A nanobody against a bacterial alpha/beta fold hydrolase

Starting nanobody: QVQLQESGGGLVQAGGSLRLSCKASGIVSSINSTTWYRQAPGKERELVALIDTEGLPATVDSVKGRFTISRDNVQNTVYLEMNNLKPEDTAVYYCNAASLRRRAEYWGQGTQVTVSS

Target hydrolase: MSATPTYQTVSVPDSRTGSTIDVFYRDAGHKDAPVVLLLHGFPTSSHQYRGIISRLADKYRVVAPDLPGFGFSGAPEANTFAYTFDHLAEVVESFTDTIALNRYALYVFDYGAPVGFRLAASRPERVSALISQNGMHTRKVSVRAGIRFAPTGKRQRTRTATISARS

Here is the predicted structure of the unmutated complex.
Amino acid sequence: MSATPTYQTVSVPDSRTGSTIDVFYRDAGHKDAPVVLLLHGFPTSSHQYRGIISRLADKYRVVAPDLPGFGFSGAPEANTFAYTFDHLAEVVESFTDTIALNRYALYVFDYGAPVGFRLAASRPERVSALISQNGMHTRKVSVRAGIRFAPTGKRQRTRTATISARS
Amino acid sequence: QVQLQESGGGLVQAGGSLRLSCKASGIVSSINSTTWYRQAPGKERELVALIDTEGLPATVDSVKGRFTISRDNVQNTVYLEMNNLKPEDTAVYYCNAASLRRRAEYWGQGTQVTVSS
């Protein structure tokens, strides 16, 4: 069971509200491995991606938070917390600061894509790659080339450009 | 509640163009993003394009440069402009709206696009 994740919750500052919000996350793989920040989409938590987390964790450290309002993360009432992709991205950035993630590839699904695009735009120095399951990207945000590895067998599509972007 | 109605599908020859519309009604202020999916016969539904309330539009690589997604906030309508259509674009196209605060998504009934060679 080399890829069994640990489960943690941290309280992250939310400057927009002046409060904290609890962020639950899965953390799998060797702590010194290249980091993949996995942003879930529908059906709304990192639990639905536990299979891909396990598959990636033998080569990467996978960090998979539950977005505010979803899974086991804090779910403040809508009258006290604006549920927008701008605000969710601010909380995820605060989360990465809180657990000291300063460099990672983004792996995004559904709702995770708008969040990931915002992170790549606001902190491009932290984002080594952005991978979506369908190769999706925005016209304004320049997505850097995928993680580069020495080609072994010259099949780098599955190892350097995308983790599972092929449909 | 949010209801979505797709329109603008039809039969077109390869190289032609269509513009799909997704009109939203109901509690439209709760919508954070609208996504176009398509499903060809015998295949799984696949994401084609996404637009959110403040973000830039995004498309998948297979349609990049041919399809453009846009939003009209006055008419609460999201468009998919499809140019240089190919037979492999033949599918039922569905729009999907997502609300973060309601933790819900909504689907239209779909519109058929058929591209003949």

The starting design meets an aromatic patch on the hydrolase. From CDR3, binder L100 nestles among target F70, Y83, T84, F85, L88 and Y111. CDR1 and CDR2 also touch target F85, and binder D52 forms a salt bridge with target R118. Numbering is sequential along each chain, rather than by an antibody scheme.

All structures and binding effects here are computed, and only experiments could confirm them. Each step makes substitutions in the parent, the best binder so far.

1. What do S33H, L56I and T59S do to binding? Prediction: they weaken it greatly. In the parent, S33 of CDR1 rests on target F85, while the two CDR2 residues make no lasting contact. The variant finds no reliable pose. Histidine may be too bulky beside F85, but its effect is not isolated. The parent stays.

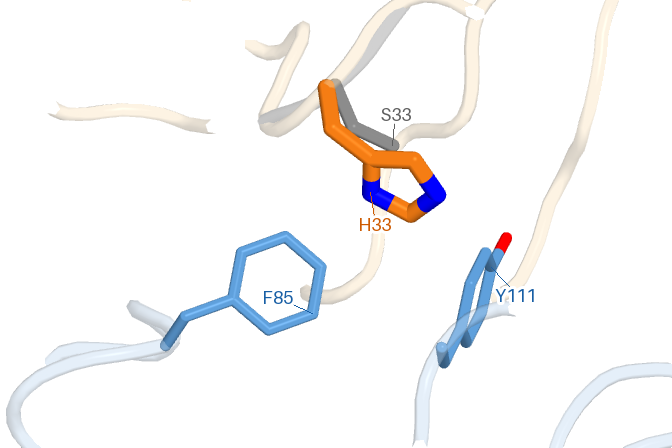
S33H near target F85 and Y111, with the variant laid onto the parent's pose; in close-ups the old side chain is gray, the new one orange and the target blue. These views use one predicted model apiece and draw its polar contacts as dashes; a bond that most other predictions lack is treated as absent in the text.

2. After D52P and T59V, how well does this nanobody bind? Prediction: probably less well than before. Proline at CDR2 position 52 still touches target F85 but cannot form the salt bridge to R118, and position 59 stays out of contact. The lost charge pair is a plausible cost, which a new hydrogen bond from binder E54's backbone to R118 apparently does not repay. Neither substitution is kept.

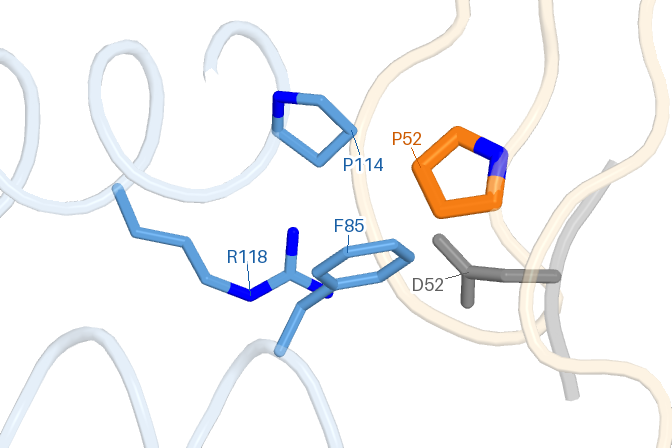
D52P with target F85, P114 and R118.

3. Do A58V and R101A make this a weaker binder? Prediction: no, a stronger one. In CDR2, valine keeps alanine's contact with target F117 and also reaches M136. In CDR3, A101 gives up target A78 but stays on Y83. Fuller hydrophobic packing could explain the gain, as could shedding a long, flexible arginine. Both pass into the new parent.

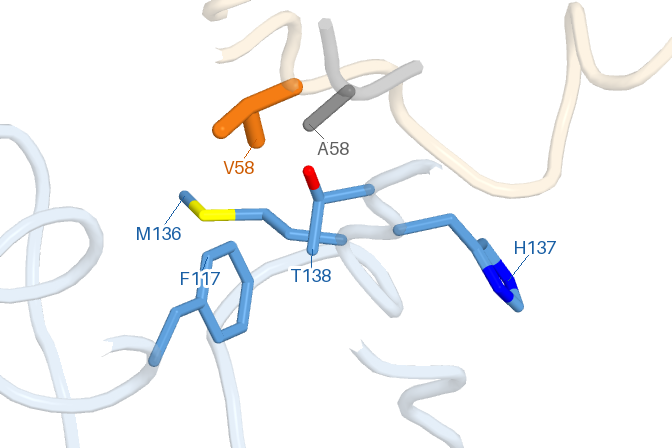
A58V with target F117, M136, H137 and T138.

4. Do L56S, T59L and A104V compromise recognition of the target? Prediction: yes, severely. In this parent, L56 lies against target T138, T59 makes a backbone hydrogen bond with target H137, and A104 only grazes target F42. The variant has no dependable pose, so the contacts cannot say which substitution is responsible. All are dropped.

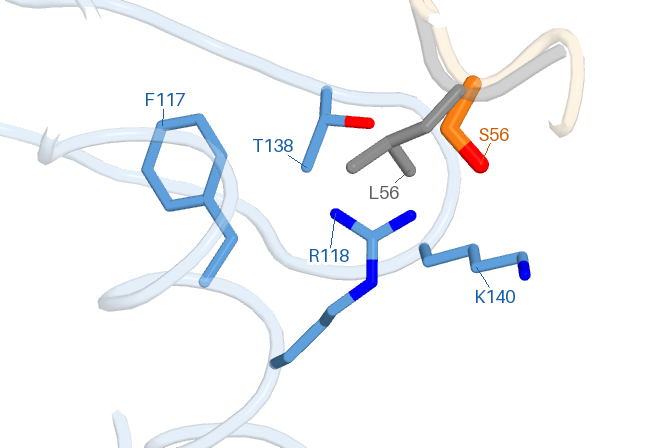
L56S near target F117, R118, T138 and K140, with the variant laid onto the parent's pose.

5. What do S33T and V58I do to binding? Prediction: they weaken it. T33 adds target Y111 to its F85 contact. I58 keeps target F117 but trades M136 for A113 and P114, and binder L100 loses touch with target F42. The slightly larger side chains may nudge the loops out of their best fit. The parent stands.

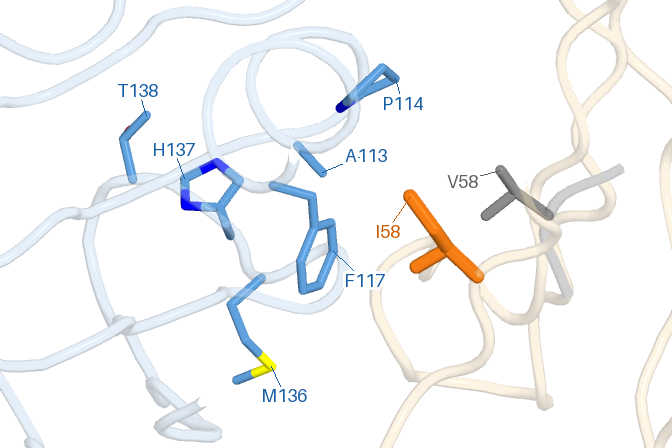
V58I with target A113, P114, F117 and M136.

6. After N96G and L100F, how well does the nanobody bind? Prediction: probably far less well. Glycine removes the hydrogen bond from CDR3 position 96 to target Y111. The binder adopts a different pose, with F100 against target A120, P124, V127, A129 and L130, away from leucine's aromatic pocket. The ring may not fit there, though the lost bond could matter too. Both are discarded.

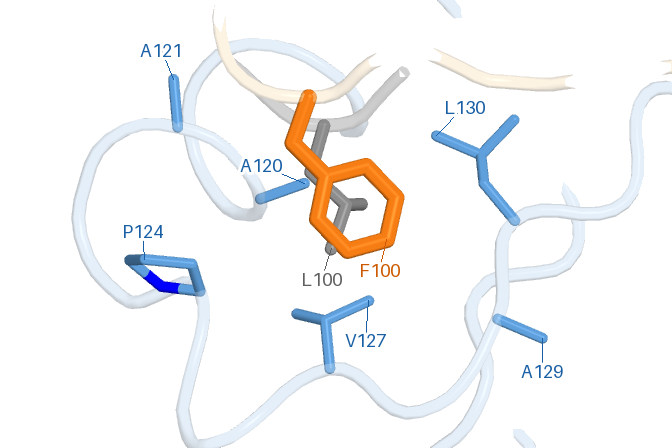
L100F with target A120, P124, V127 and L130, with the parent laid onto the new pose.

7. Does L100G make this a weaker binder? Prediction: yes, much weaker. Leucine fills the space among target F42, F70, Y83, T84, F85 and L88. Glycine has no side chain to bury and loosens the loop, and no convincing pose remains. This lone substitution suggests that L100 is a hydrophobic anchor, and leucine stays.

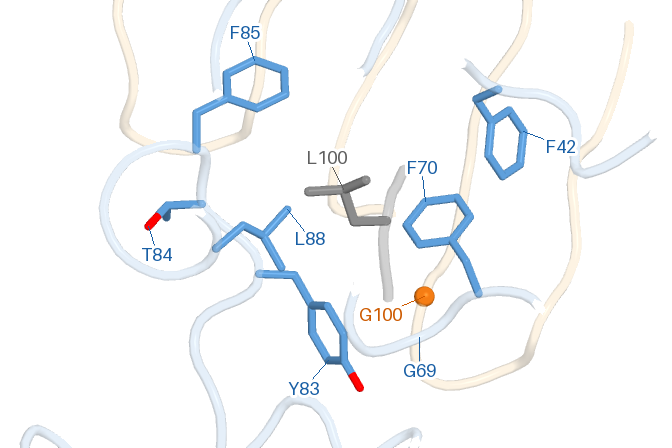
L100G with target F42, F70, Y83, F85 and L88.

8. Does S33A compromise recognition? Prediction: no, recognition improves. Serine touches target F85, whereas alanine touches both F85 and Y111. A small nonpolar group probably suits the space between these rings better than a hydroxyl does. Threonine also reached Y111, so that contact alone may not be the explanation. A33 joins the parent.

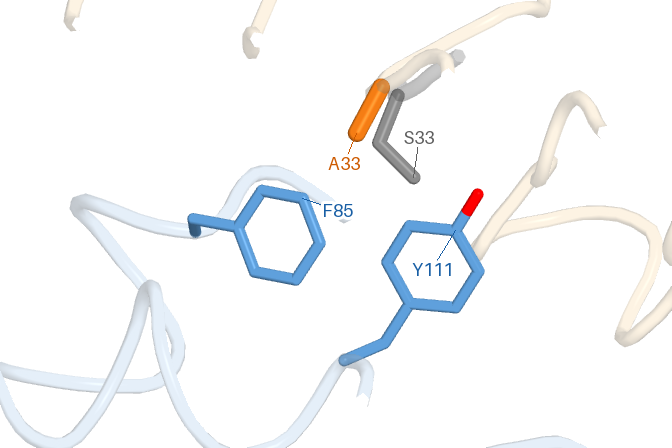
S33A with target F85 and Y111.

9. What do N32D, A98L and E105R do to binding? Prediction: they weaken it sharply. In CDR3, L98 adds target F85 to its F42 and Y111 contacts, and R105 gains a salt bridge with target D110. However, D32 in CDR1 loses the hydrogen bond to target Y83's backbone. Binder E54, P57 and D61 also lose polar links to target R118, T138 and N134, respectively. The losses seem to outweigh the gains, and the parent is retained.

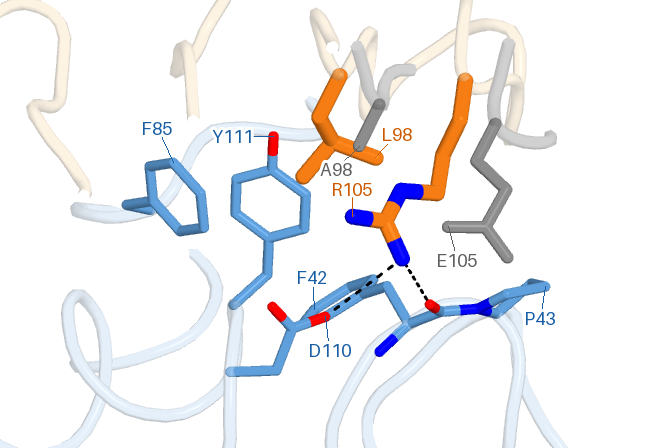
E105R and A98L with target F42, F85, D110 and Y111.

10. After E105R alone, how well does the nanobody bind? Prediction: probably less well than before. Glutamate merely rests on target F42. Arginine also hydrogen bonds to that residue's backbone, touches Y111 and pairs with D110, while binder Y37 bonds to D110 as well. Binder D61 loses its backbone bond with target N134, but the contacts do not readily explain the decline. The parent keeps E105.

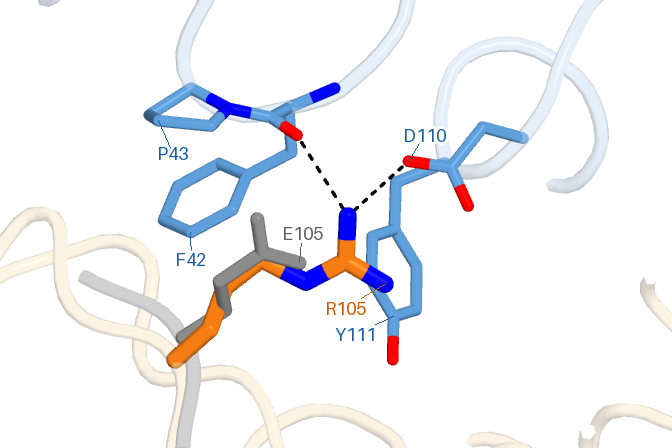
E105R with target F42, P43, D110 and Y111.

11. Does N32D alone make this a weaker binder? Prediction: yes, far weaker. Asparagine's amide can donate a hydrogen bond to target Y83's backbone, which aspartate's carboxylate cannot. D32 hardly reaches Y83 or F85, the pose shifts, and contacts with target M136 and T138 disappear. That bond probably helps seat the whole binder, so N32 stays.

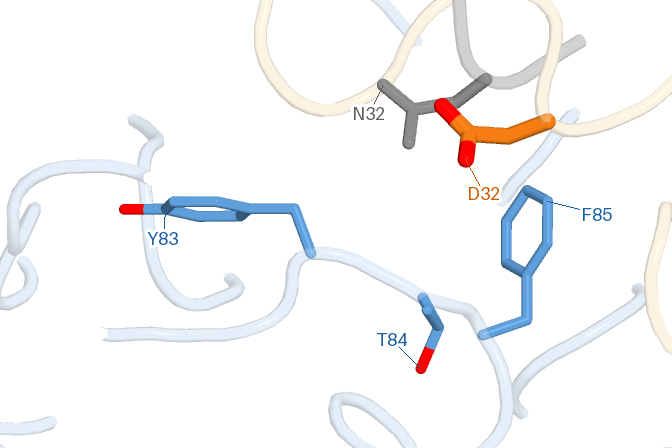
N32D with target Y83, T84 and F85.

12. Does A33I compromise recognition? Prediction: yes, recognition suffers. Isoleucine touches target F85 and Y111 just as alanine does, but its neighbors pay: binder N32 loses F85, T35 loses its hydrogen bond to Y111, and L50 comes off Y111. The branched side chain seems to crowd a tight space. Alanine remains.

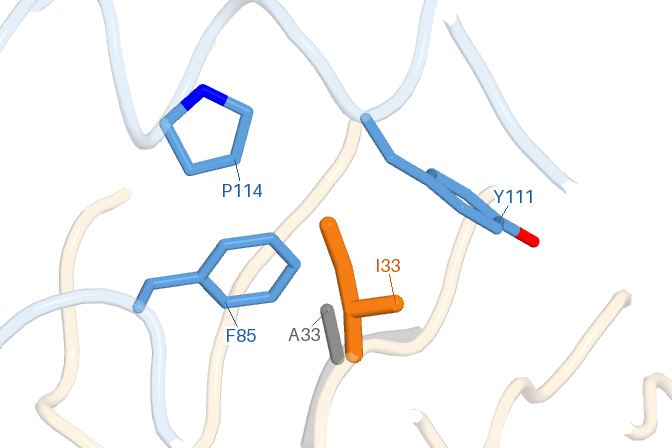
A33I with target F85, Y111 and P114.

13. What do N32F, R103H and A104F do to binding? Prediction: they weaken it drastically. They remove the side chains that hydrogen bond to the backbones of target Y83 and G69, and put a large ring where A104 only brushes target F42. No trustworthy pose emerges, and any of the three could be the cause. None is carried forward.

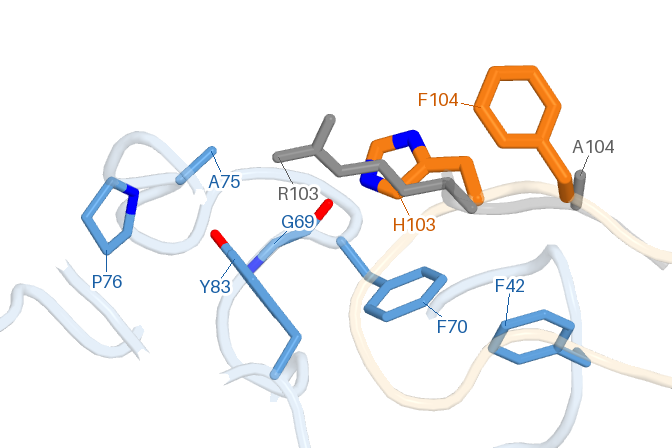
R103H and A104F near target F42, G69, F70 and Y83, with the variant laid onto the parent's pose.

14. After N32D and E105R together, how well does the nanobody bind? Prediction: probably much less well. R105 again pairs with target D110, but D32 again lacks the bond to target Y83. The pose shifts, and binder E54 and P57 lose their links to target R118 and T138. The new salt bridge apparently cannot make up for losing asparagine, and the parent is unchanged.

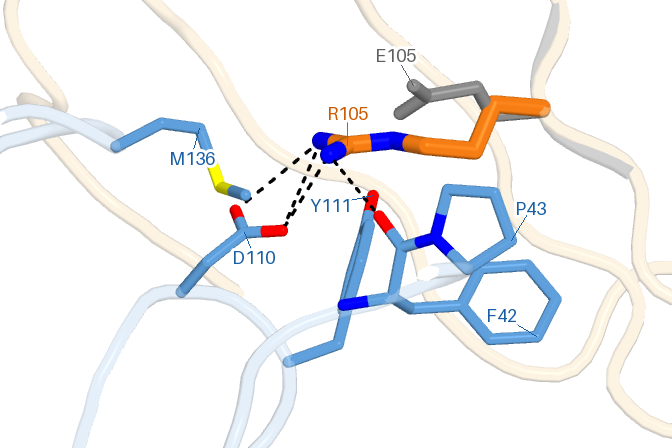
E105R with target F42, P43, D110 and Y111, with the parent laid onto the new pose.

15. Do P57L, A98L and E105R make this a weaker binder? Prediction: no, a stronger one. L98 extends alanine's packing on target F42 and Y111 to F85. R105 leaves F42 for P43 and Y111 and, along with binder Y37, engages target D110. In CDR2, L57 gives up the backbone bond to target T138, while E54 gains one to the backbone of target D86. Since E105R alone is unfavorable, the gain presumably needs one or both leucines. Unlike step 9, this variant also retains N32. It becomes the parent.

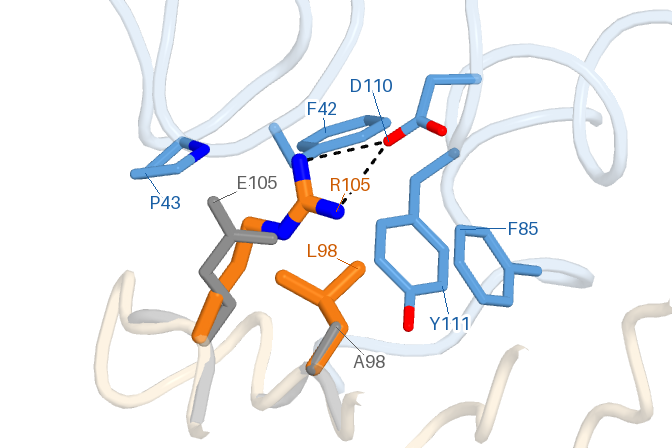
E105R and A98L with target P43, F85, D110 and Y111, with the old parent laid onto the new pose.

16. Do L98E and R105K compromise recognition? Prediction: yes, badly. E98 hydrogen bonds to target Y111's backbone but loses F42 and F85. K105 keeps the salt bridge to target D110 but leaves P43 and Y111. The pose shifts, breaking the hydrogen bonds from binder N32 and T35. A charge among aromatic rings is a likely cost, though lysine may contribute. Both are rejected.

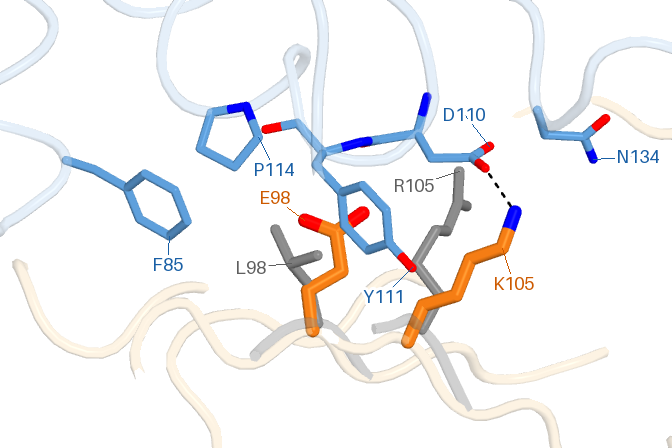
R105K and L98E with target F85, D110 and Y111, with the parent laid onto the new pose.

The best design comes from step 15 and carries S33A, P57L, A58V, A98L, R101A and E105R. It has a confidently modelled interface and is predicted to bind far better than the start.

Final nanobody: QVQLQESGGGLVQAGGSLRLSCKASGIVSSINATTWYRQAPGKERELVALIDTEGLLVTVDSVKGRFTISRDNVQNTVYLEMNNLKPEDTAVYYCNALSLARRARYWGQGTQVTVSS

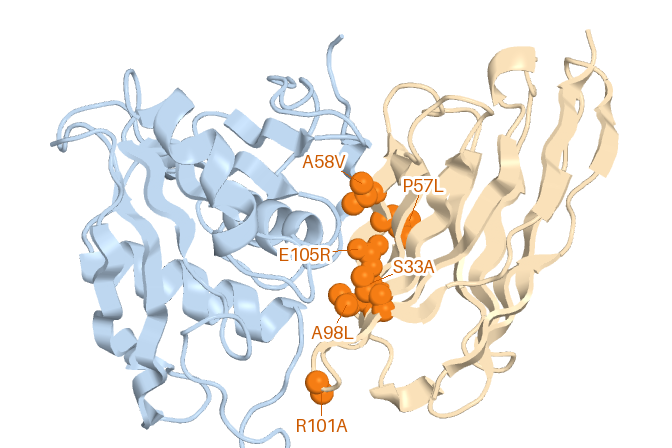
The whole final complex, with the target pale blue, the binder pale orange and side chains that differ from the start as orange spheres.

What does this target want from a binder? The predictions favor closely fitted nonpolar side chains against its aromatic patch: leucine at binder position 100 as the anchor, and alanine at 33 against target F85 and Y111. Leucine at 98 beside those rings and valine at 58 on target F117 also feature, though each succeeds only in combination.

Around that core, the predictions favor asparagine at binder position 32 for target Y83's backbone. The best design also holds target R118 with D52 and E54, Y111 with T35 and N96, and G69 with R103. Arginine at 105, paired with target D110, is favored only alongside the leucines at 57 and 98.

The predictions argue against bulk at 33, glycine at 100 and aspartate at 32 and, less firmly, against a ring at 100, a charge at 98 or losing the charge at 52. Extra contacts are no guarantee of better predicted binding, especially when they displace existing ones.